How can a small binding protein hold a surface that is acidic in one place, greasy in another and positively charged in a third? This site sets that problem. A strand edge displays several aspartates, which call for positive charge. Beside it, helices and a loop offer phenylalanine and valine, which call for nonpolar contact, with an arginine among them. A tyrosine-bearing loop adds a flat aromatic face. A good binder has to answer all of these at once.

The target is a nucleotidyltransferase domain-containing protein from Eggerthellaceae, and the binder is a nanobody, numbered sequentially along the chain shown. Every structure and every change in binding described here is a model's prediction; none was measured.

Target sequence: MQGNRFQGKGAAMTNADDIGKALAEIAPRYGIAKAFLFGSYARGEQTESSDIDLVIDLERPLGFKRSELYEALESRLGHKVDLVFGAGQLYAPVRERFDVDKVVVYAT
Starting nanobody: QVQLQESGGGLVQAGGSLRLSCAASGGTFRLKVMGWFRQAPGKEREFVAASLKSFDSTYYADSVRGRFTISRDNAKNTVYLEMNSLKPEDTAVYYCAASSLYVNPRGSPGNFDFWGQGTQVTVSS

Co-folded model of the target and the binder:
């Protein structure tokens, strides 16, 4: 109904499906094997000002291309993104929470 | 570079309240943990409270739980510490601290990459 058109305006609420579509377009260029959504977007509690929180599993290191990946995702999604490279970067109680809440939004 | 600016410190009588603020600037949108440490004269810097950006998780030292409340405004990259039922033992320099990683907030101060200059809180008897 709402047409599948996401209003086209920067204020509309982005959801997990939108994030998955963006990752399908972008992730192959950066050697991303999997991406997991967490935080407010994974819980459906996001606001207009919420950052999109992702854990990214890489097939190979990004090196200096980290900034480029942030820019690509932010430009495509219209929101700030916050990336964690590997769940091992999460302090253990946070990782336990992540494992409960995570939503897979991209996988090869 | 990330800069942290504290405000809200001062002198208050025992039983009183203060609200500390810490605003982050300078490329700050990737800060994952923000919190507060304090250092009383002759003591080591100790953990007070921390807020994680995601998960709506807050952490408190046992000595302040129930009296202090941390909150975070992610849009402004600002963390607040509401301090109630203050005691002379709470007298210290309070430091804002932040990390770009999801580190153990109760861990060593060395887990935090960015620090404010500190704000004095003095609680008189």
């Amino acid at each position: 109904m709402q047409g599948n058109r996401f209003q086209g305006k920067g204020a509309a609420m982005t959801n997990a499906d939108d994030i998955g579509k963006a990752l399908a377009e972008i992730a192959p260029r950066y050697g991303i094997a999997k991406a997991f959504l967490f935080g407010s977007y994974a819980r459906g509690e996001q606001t207009e000002s919420s950052d999109i929180d992702l854990v990214i599993d890489l097939e190979r290191p990004l090196g200096f291309k980290r900034s480029e990946l942030y820019e690509a995702l932010e430009s495509r999604l219209g929101h700030k993104v916050d990336l964690v490279f590997g769940a091992g970067q999460l302090y253990a109680p946070v990782r336990e929470r992540f494992d409960v809440d995570k939503v897979v939004v991209y996988a090869t | 570079q990330v800069q942290l600016q504290e405000s809200g410190g001062g002198l208050v009588q025992a039983g009183g309240s203060l609200r500390l603020s810490c605003a982050a600037s300078g490329g700050t949108f990737r800060l994952k943990v923000m919190g507060w440490f304090r250092q009383a004269p002759g003591k080591e810097r100790e953990f007070v409270a921390a807020s994680l950006k995601s998960f709506d998780s807050t952490y408190y030292a046992d000595s302040v739980r129930g009296r202090f409340t941390i909150s975070r405004d992610n849009a402004k990259n600002t963390v607040y510490l509401e301090m109630n039922s203050l005691k002379p033992e709470d007298t210290a320099v309070y430091y804002c601290a932040a990390s770009s990683l999801y580190v153990n907030p109760r861990g060593s101060p060395g887990n935090f990459d960015f620090w404010g200059q500190g704000t004095q809180v003095t609680v008189s008897s």

In the starting model, the binder's Arg30 and Lys32 in CDR1 form salt bridges with the target's Glu74 and Asp82, and Lys53 in CDR2 pairs with Asp51. Phe55, also in CDR2, sits among the target's Phe38, Val94, Arg97 and Phe98. In CDR3, Tyr102 lies against Val84, Leu90 and Val94, while Asn104 and Pro105 rest on Tyr91. This design is the first current lead.

What happens when two phenylalanines, one in CDR1 and one in CDR2, each gain a hydroxyl group through F29Y/F55Y? The pair brings a predicted gain and becomes the current lead. Phe29 had only grazed the target's Asp51 and Lys80, and Tyr29 holds no lasting contact. Tyr55 stays against Phe38, Val94 and Arg97, reaches Gly39 and Asp101, and adds a hydrogen bond to Asp101. That new polar contact may contribute, although the two changes were never separated and Ser54 loses some contact with Phe38.

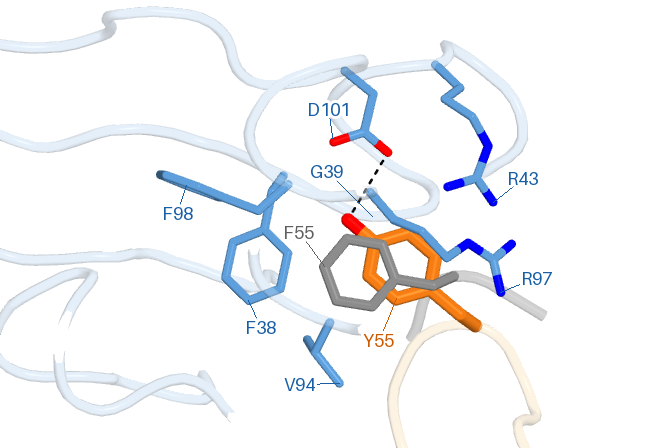
Close-up of F55Y, with the old side chain in gray, the new one in orange and the target's Phe38, Gly39, Arg43, Val94, Arg97, Phe98 and Asp101 in blue. Throughout, dashed lines are the polar contacts of just the one model drawn; some don't hold up in repeat predictions, and the text doesn't count them.

Suppose CDR2 trades its new tyrosine for a short acid while CDR3 takes on an aromatic ring: how does Y55D/V103Y fare? It is predicted to diminish binding severely, and the current lead stays. Tyr55 had filled the space between Phe38, Val94 and Arg97 and bonded to Asp101; Val103 had only brushed Tyr91. The model settles on no reliable placement for the variant, so its new contacts cannot be read. Losing the large ring at 55 is a plausible cause, but the change at 103 may share the blame.

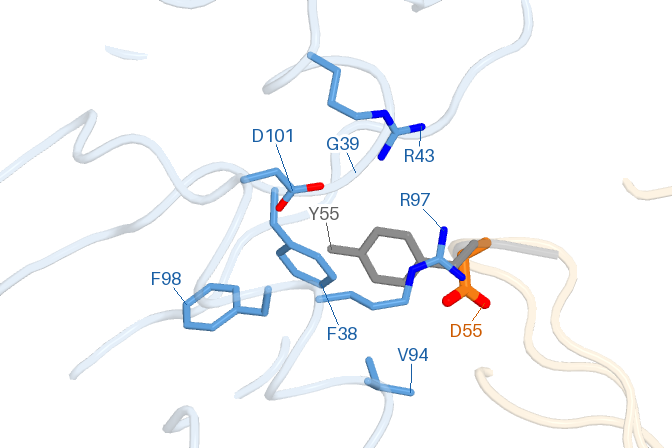
Close-up of Y55D laid onto the earlier design's pose, with the target's Phe38, Gly39, Arg43, Val94, Arg97, Phe98 and Asp101.

Does a neutral polar residue do the job at 55, if valine 103 in CDR3 is also enlarged to leucine, as in Y55N/V103L? Again there is a large predicted loss, and the current lead is kept. The same tyrosine contacts with Phe38, Gly39, Val94, Arg97 and Asp101 are at stake, along with Val103's slight touch on Tyr91. No dependable pose replaces them. Asparagine is uncharged, so negative charge cannot be the whole story at 55; its small size and missing ring may matter, with the part played by leucine unresolved.

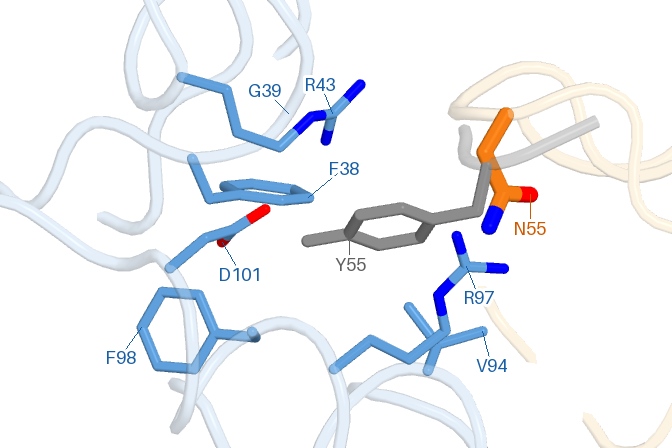
Close-up of Y55N laid onto the earlier design's pose, with the target's Phe38, Gly39, Arg43, Val94, Arg97, Phe98 and Asp101.

What if valine 103 in CDR3 is simply trimmed to alanine, V103A, with nothing else altered? This is a predicted loss, plain but not drastic, and the current lead holds its place. Valine had made only light contact with the target's Tyr91, and the model offers no trustworthy placement for the alanine version. Alanine has less nonpolar surface to offer, yet so slight a contact hardly accounts for the result.

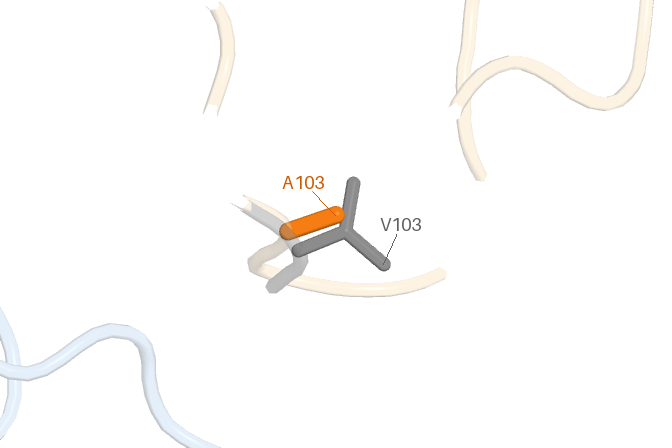
Close-up of V103A, where no target residue is close enough to be drawn.

How much does one methyl group matter at the edge of CDR1, where T28S removes it? Predicted binding is essentially unchanged, so the current lead remains. Thr28 had touched the target's Ser67 only lightly, and Ser28 keeps no lasting contact at all. With so little there to lose, an indifferent outcome is understandable.

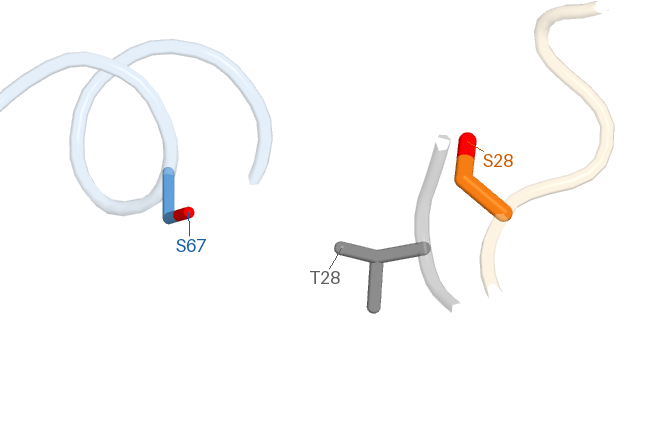
Close-up of T28S, with the target's Ser67.

Can the rigid, nonpolar proline at position 105 of CDR3 give way to a long, charged lysine, P105K? The change is predicted to cost a great deal of binding, and it is not carried forward. Pro105 had rested against the target's Tyr91, and no reliable pose shows where Lys105 would go. A flexible charged chain is probably a poorer partner for that aromatic face than compact proline.

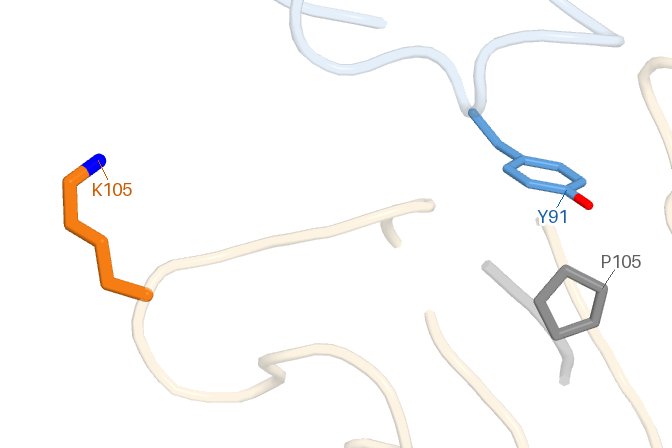
Close-up of P105K laid onto the earlier design's pose, with the target's Tyr91.

In CDR2, what does S54T do by keeping the hydroxyl and adding a methyl group? It gives a large predicted gain and becomes the current lead. Ser54 had skimmed the target's Phe38 and Asp53; Thr54 now sits firmly against Phe38. The extra methyl likely supplies the nonpolar surface that serine lacked.

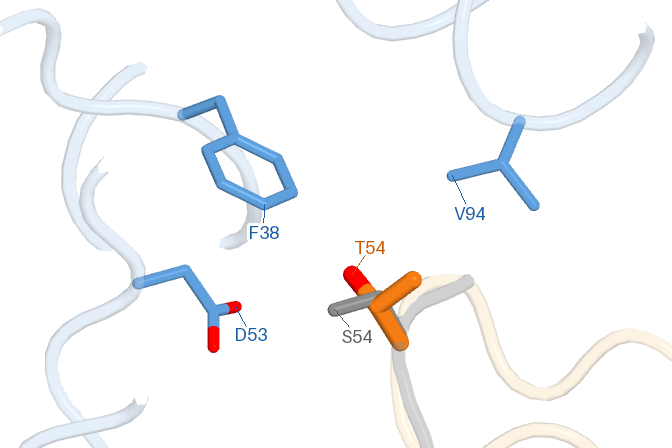
Close-up of S54T, with the target's Phe38, Asp53 and Val94.

Arginine 30 in CDR1 is positively charged; what if R30E makes it negative? Predicted binding drops sharply, and the current lead stands. Arg30 had lain against the target's Tyr70, close to the acidic Glu74, whereas the glutamate version has no pose worth trusting. A negative side chain beside an acidic patch would be expected to meet repulsion where arginine met attraction.

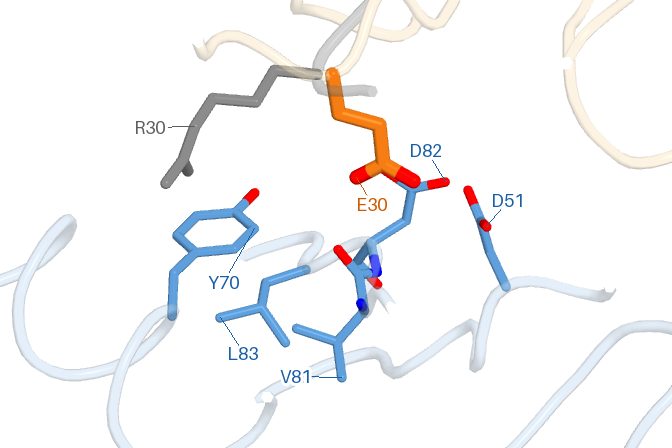
Close-up of R30E laid onto the earlier design's pose, with the target's Asp51, Tyr70, Val81, Asp82 and Leu83.

Is greasiness alone enough at 55, when L52V/Y55L puts leucine there and shortens its CDR2 neighbor? The pair carries a large predicted loss and is set aside. In the current lead, Tyr55 touches Phe38, Gly39, Val94, Arg97 and Asp101, and its side chain hydrogen-bonds to the backbone of Phe98 as well as to Asp101. Leu52 makes only faint contact with Tyr91 and Val94. Leucine is nonpolar but has neither ring nor hydroxyl, which may be why it falls short, though L52V could also contribute.

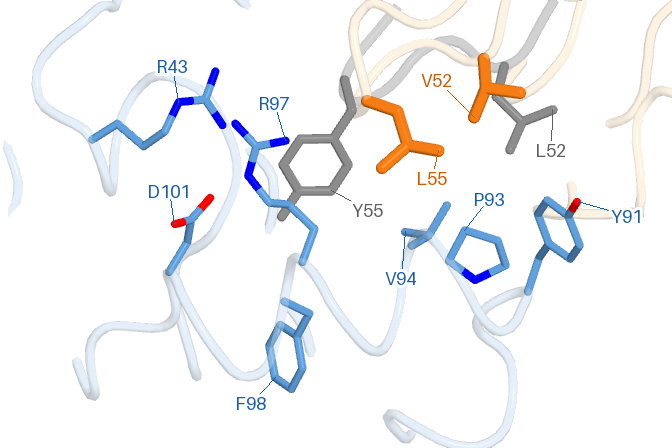
Close-up of Y55L/L52V, with the target's Arg43, Tyr91, Pro93, Val94, Arg97, Phe98 and Asp101.

And if position 55 receives the still smaller valine while CDR1 returns to its original phenylalanine, as in Y29F/Y55V? Binding is again predicted to fall steeply, leaving the current lead in place. Tyr29 now rests on the target's Lys80, and Tyr55 keeps its broad contacts and both side-chain hydrogen bonds. The variant yields no confident arrangement. Valine cannot replace a tyrosine's size or polarity, a likely part of the trouble, but the two changes are not separated.

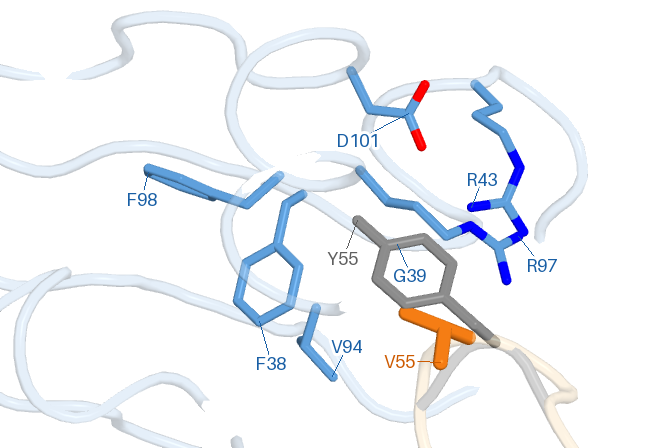
Close-up of Y55V, with the target's Phe38, Gly39, Arg43, Val94, Arg97, Phe98 and Asp101.

What does reversing a charge do farther along CDR3, at R106E? Hardly anything: the predicted binding is about level, and the current lead is retained. Neither Arg106 nor Glu106 holds a steady contact with the target, which fits the flat result. Elsewhere, the binder's Arg30 comes near the target's Lys80, a meeting of like charges, with no evident penalty overall.

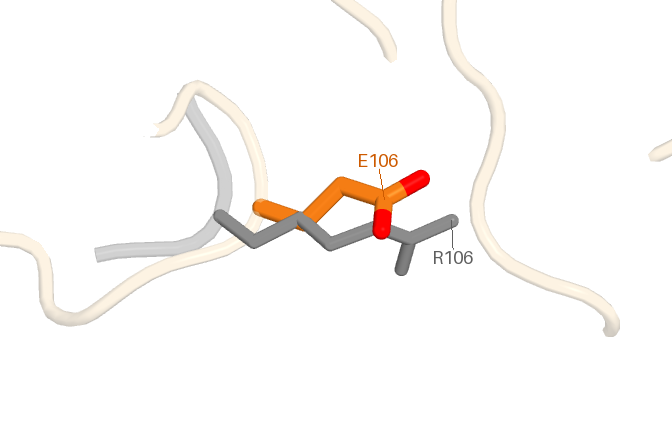
Close-up of R106E, where no target residue is close enough to be drawn.

Does asparagine 104 in CDR3 need its side chain, which N104G deletes? Taking it away is predicted to weaken binding greatly, and the change is dropped. Asn104 had lain against the target's Tyr91, and the model finds no reliable pose with glycine. Glycine has no side chain to cover that ring, and its added backbone freedom may not help either.

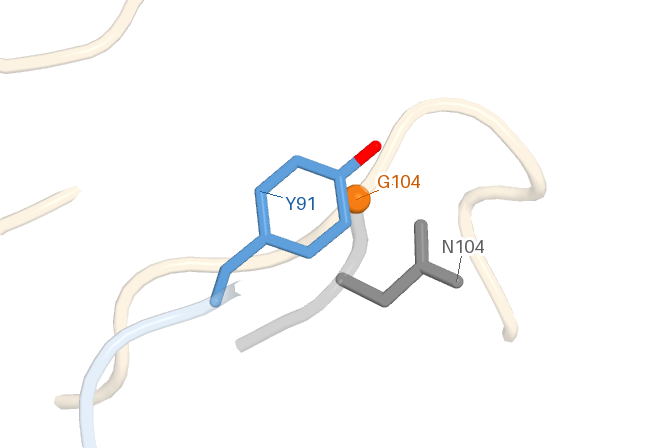
Close-up of N104G laid onto the earlier design's pose, with the target's Tyr91.

At the far side of CDR2, would a bigger aromatic serve as well as tyrosine, in Y59W? A large predicted loss follows, and the current lead is unchanged. Tyr59 had rested on the target's Tyr91; where Trp59 would sit is unclear. Since both residues are aromatic, the ring alone is evidently not sufficient, and tryptophan's greater bulk may fit badly here.

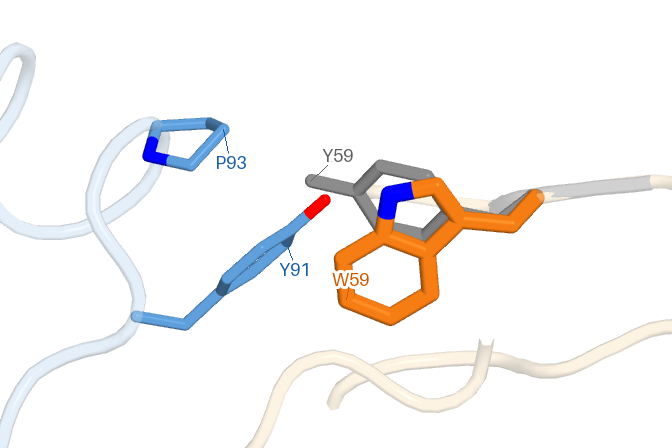
Close-up of Y59W laid onto the earlier design's pose, with the target's Tyr91 and Pro93.

How does aspartate at 55 behave when its partner is a shortened residue 52 instead, in L52V/Y55D? It too is predicted to diminish binding by a wide margin, and the current lead persists. What is given up is Tyr55's contact with Phe38, Gly39, Val94, Arg97 and Asp101, plus its hydrogen bonds, and Leu52's light touch on Tyr91 and Val94. No firm pose takes their place. Losing the large ring again offers a reasonable explanation, with L52V as a possible accomplice.

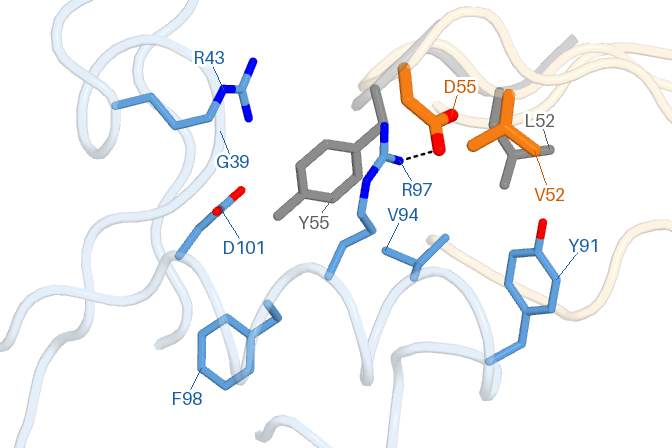
Close-up of Y55D/L52V, with the target's Gly39, Arg43, Tyr91, Val94, Arg97, Phe98 and Asp101.

If position 30 in CDR1 stays positive but changes shape, as in R30K, what then? The prediction is a tie, so arginine remains in the current lead. Lys30 still lies against the target's Tyr70 and forms a salt bridge with Glu74. Both residues carry positive charge, which is probably what matters most at this spot.

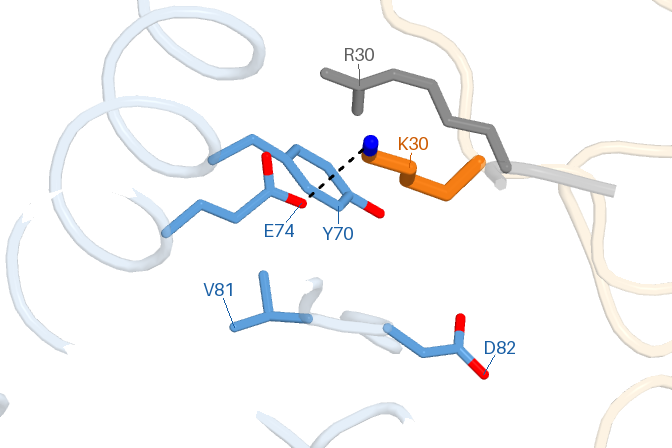
Close-up of R30K, with the target's Tyr70, Glu74, Val81 and Asp82.

What does S57L do in CDR2, swapping a small polar residue for a larger nonpolar one? Here is a predicted gain, and the change is carried forward into a new current lead. Ser57 had scarcely met the target's Arg97, while Leu57 lies squarely against it. The larger side chain can probably cover the carbon-rich part of the arginine.

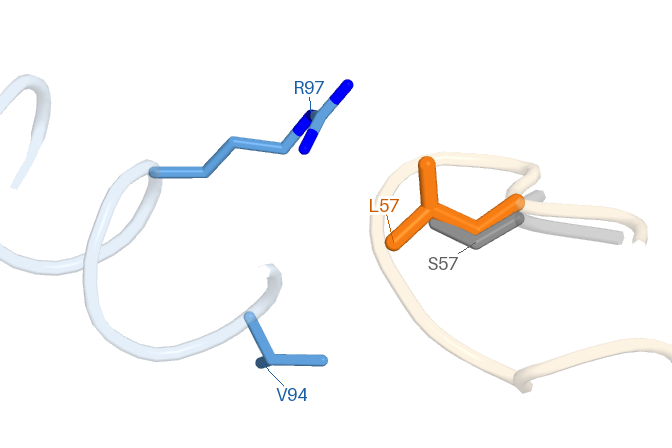
Close-up of S57L, with the target's Val94 and Arg97.

Does the improved background make V103A in CDR3 any more acceptable? No: it remains a predicted loss of moderate size, and the current lead keeps its valine. This time the model does place the alanine, which touches the target's Tyr91 as lightly as valine did. The listed contacts therefore do not explain the drop.

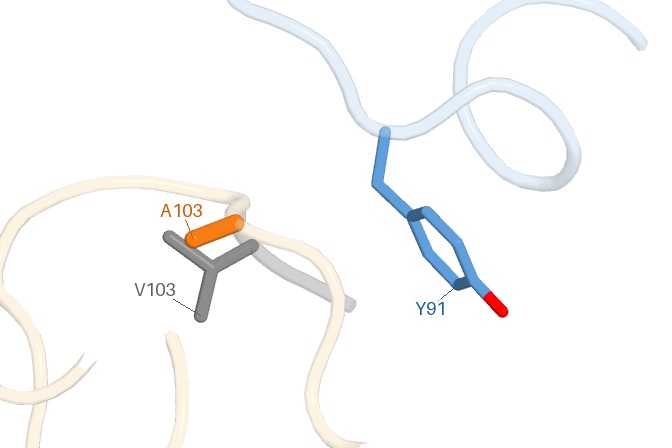
Close-up of V103A, with the target's Tyr91.

Which design is the overall best, then? It is the one carrying F29Y/F55Y, S54T and S57L, with a large predicted gain over the starting nanobody. The model's confidence in its interface is moderate.

Best design: QVQLQESGGGLVQAGGSLRLSCAASGGTYRLKVMGWFRQAPGKEREFVAASLKTYDLTYYADSVRGRFTISRDNAKNTVYLEMNSLKPEDTAVYYCAASSLYVNPRGSPGNFDFWGQGTQVTVSS

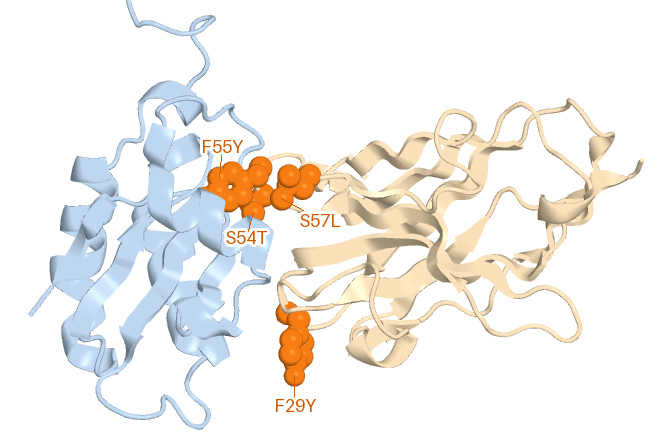
The whole final complex, with the target in pale blue, the binder in pale orange and the side chains that differ from the start as orange spheres.

So what do the predictions favor in a binder for this site? They favor positive charge facing the acidic residues. At position 30, arginine and lysine score alike while glutamate does badly. Lys32 and Lys53 form salt bridges with Asp82 and Asp51, though neither was varied, so their importance is inferred from contacts alone.

Position 55 appears to want a large aromatic residue among Phe38, Val94 and Arg97, with tyrosine also able to hydrogen-bond to Asp101. Aspartate, asparagine, leucine and valine all accompany large predicted losses there, but always alongside a second change, so the lesson is strong rather than settled. Nearby, threonine at 54 is favored over serine against Phe38, and leucine at 57 over serine against Arg97.

Around Tyr91, the predictions favor keeping Tyr59, Asn104 and Pro105: tryptophan, glycine and lysine, respectively, each fare much worse in single changes. Valine at 103 is preferred to alanine for reasons the contacts leave open, and larger residues there were never tested alone. Tyr102 touches Val84, Leu90 and Val94 but was not varied. Positions 28 and 106 tolerated the one change each received, so they look like poor places to seek improvement. Above all, avoid negative charge at position 30, small side chains at 55, and the loss of the snug contacts around Tyr91.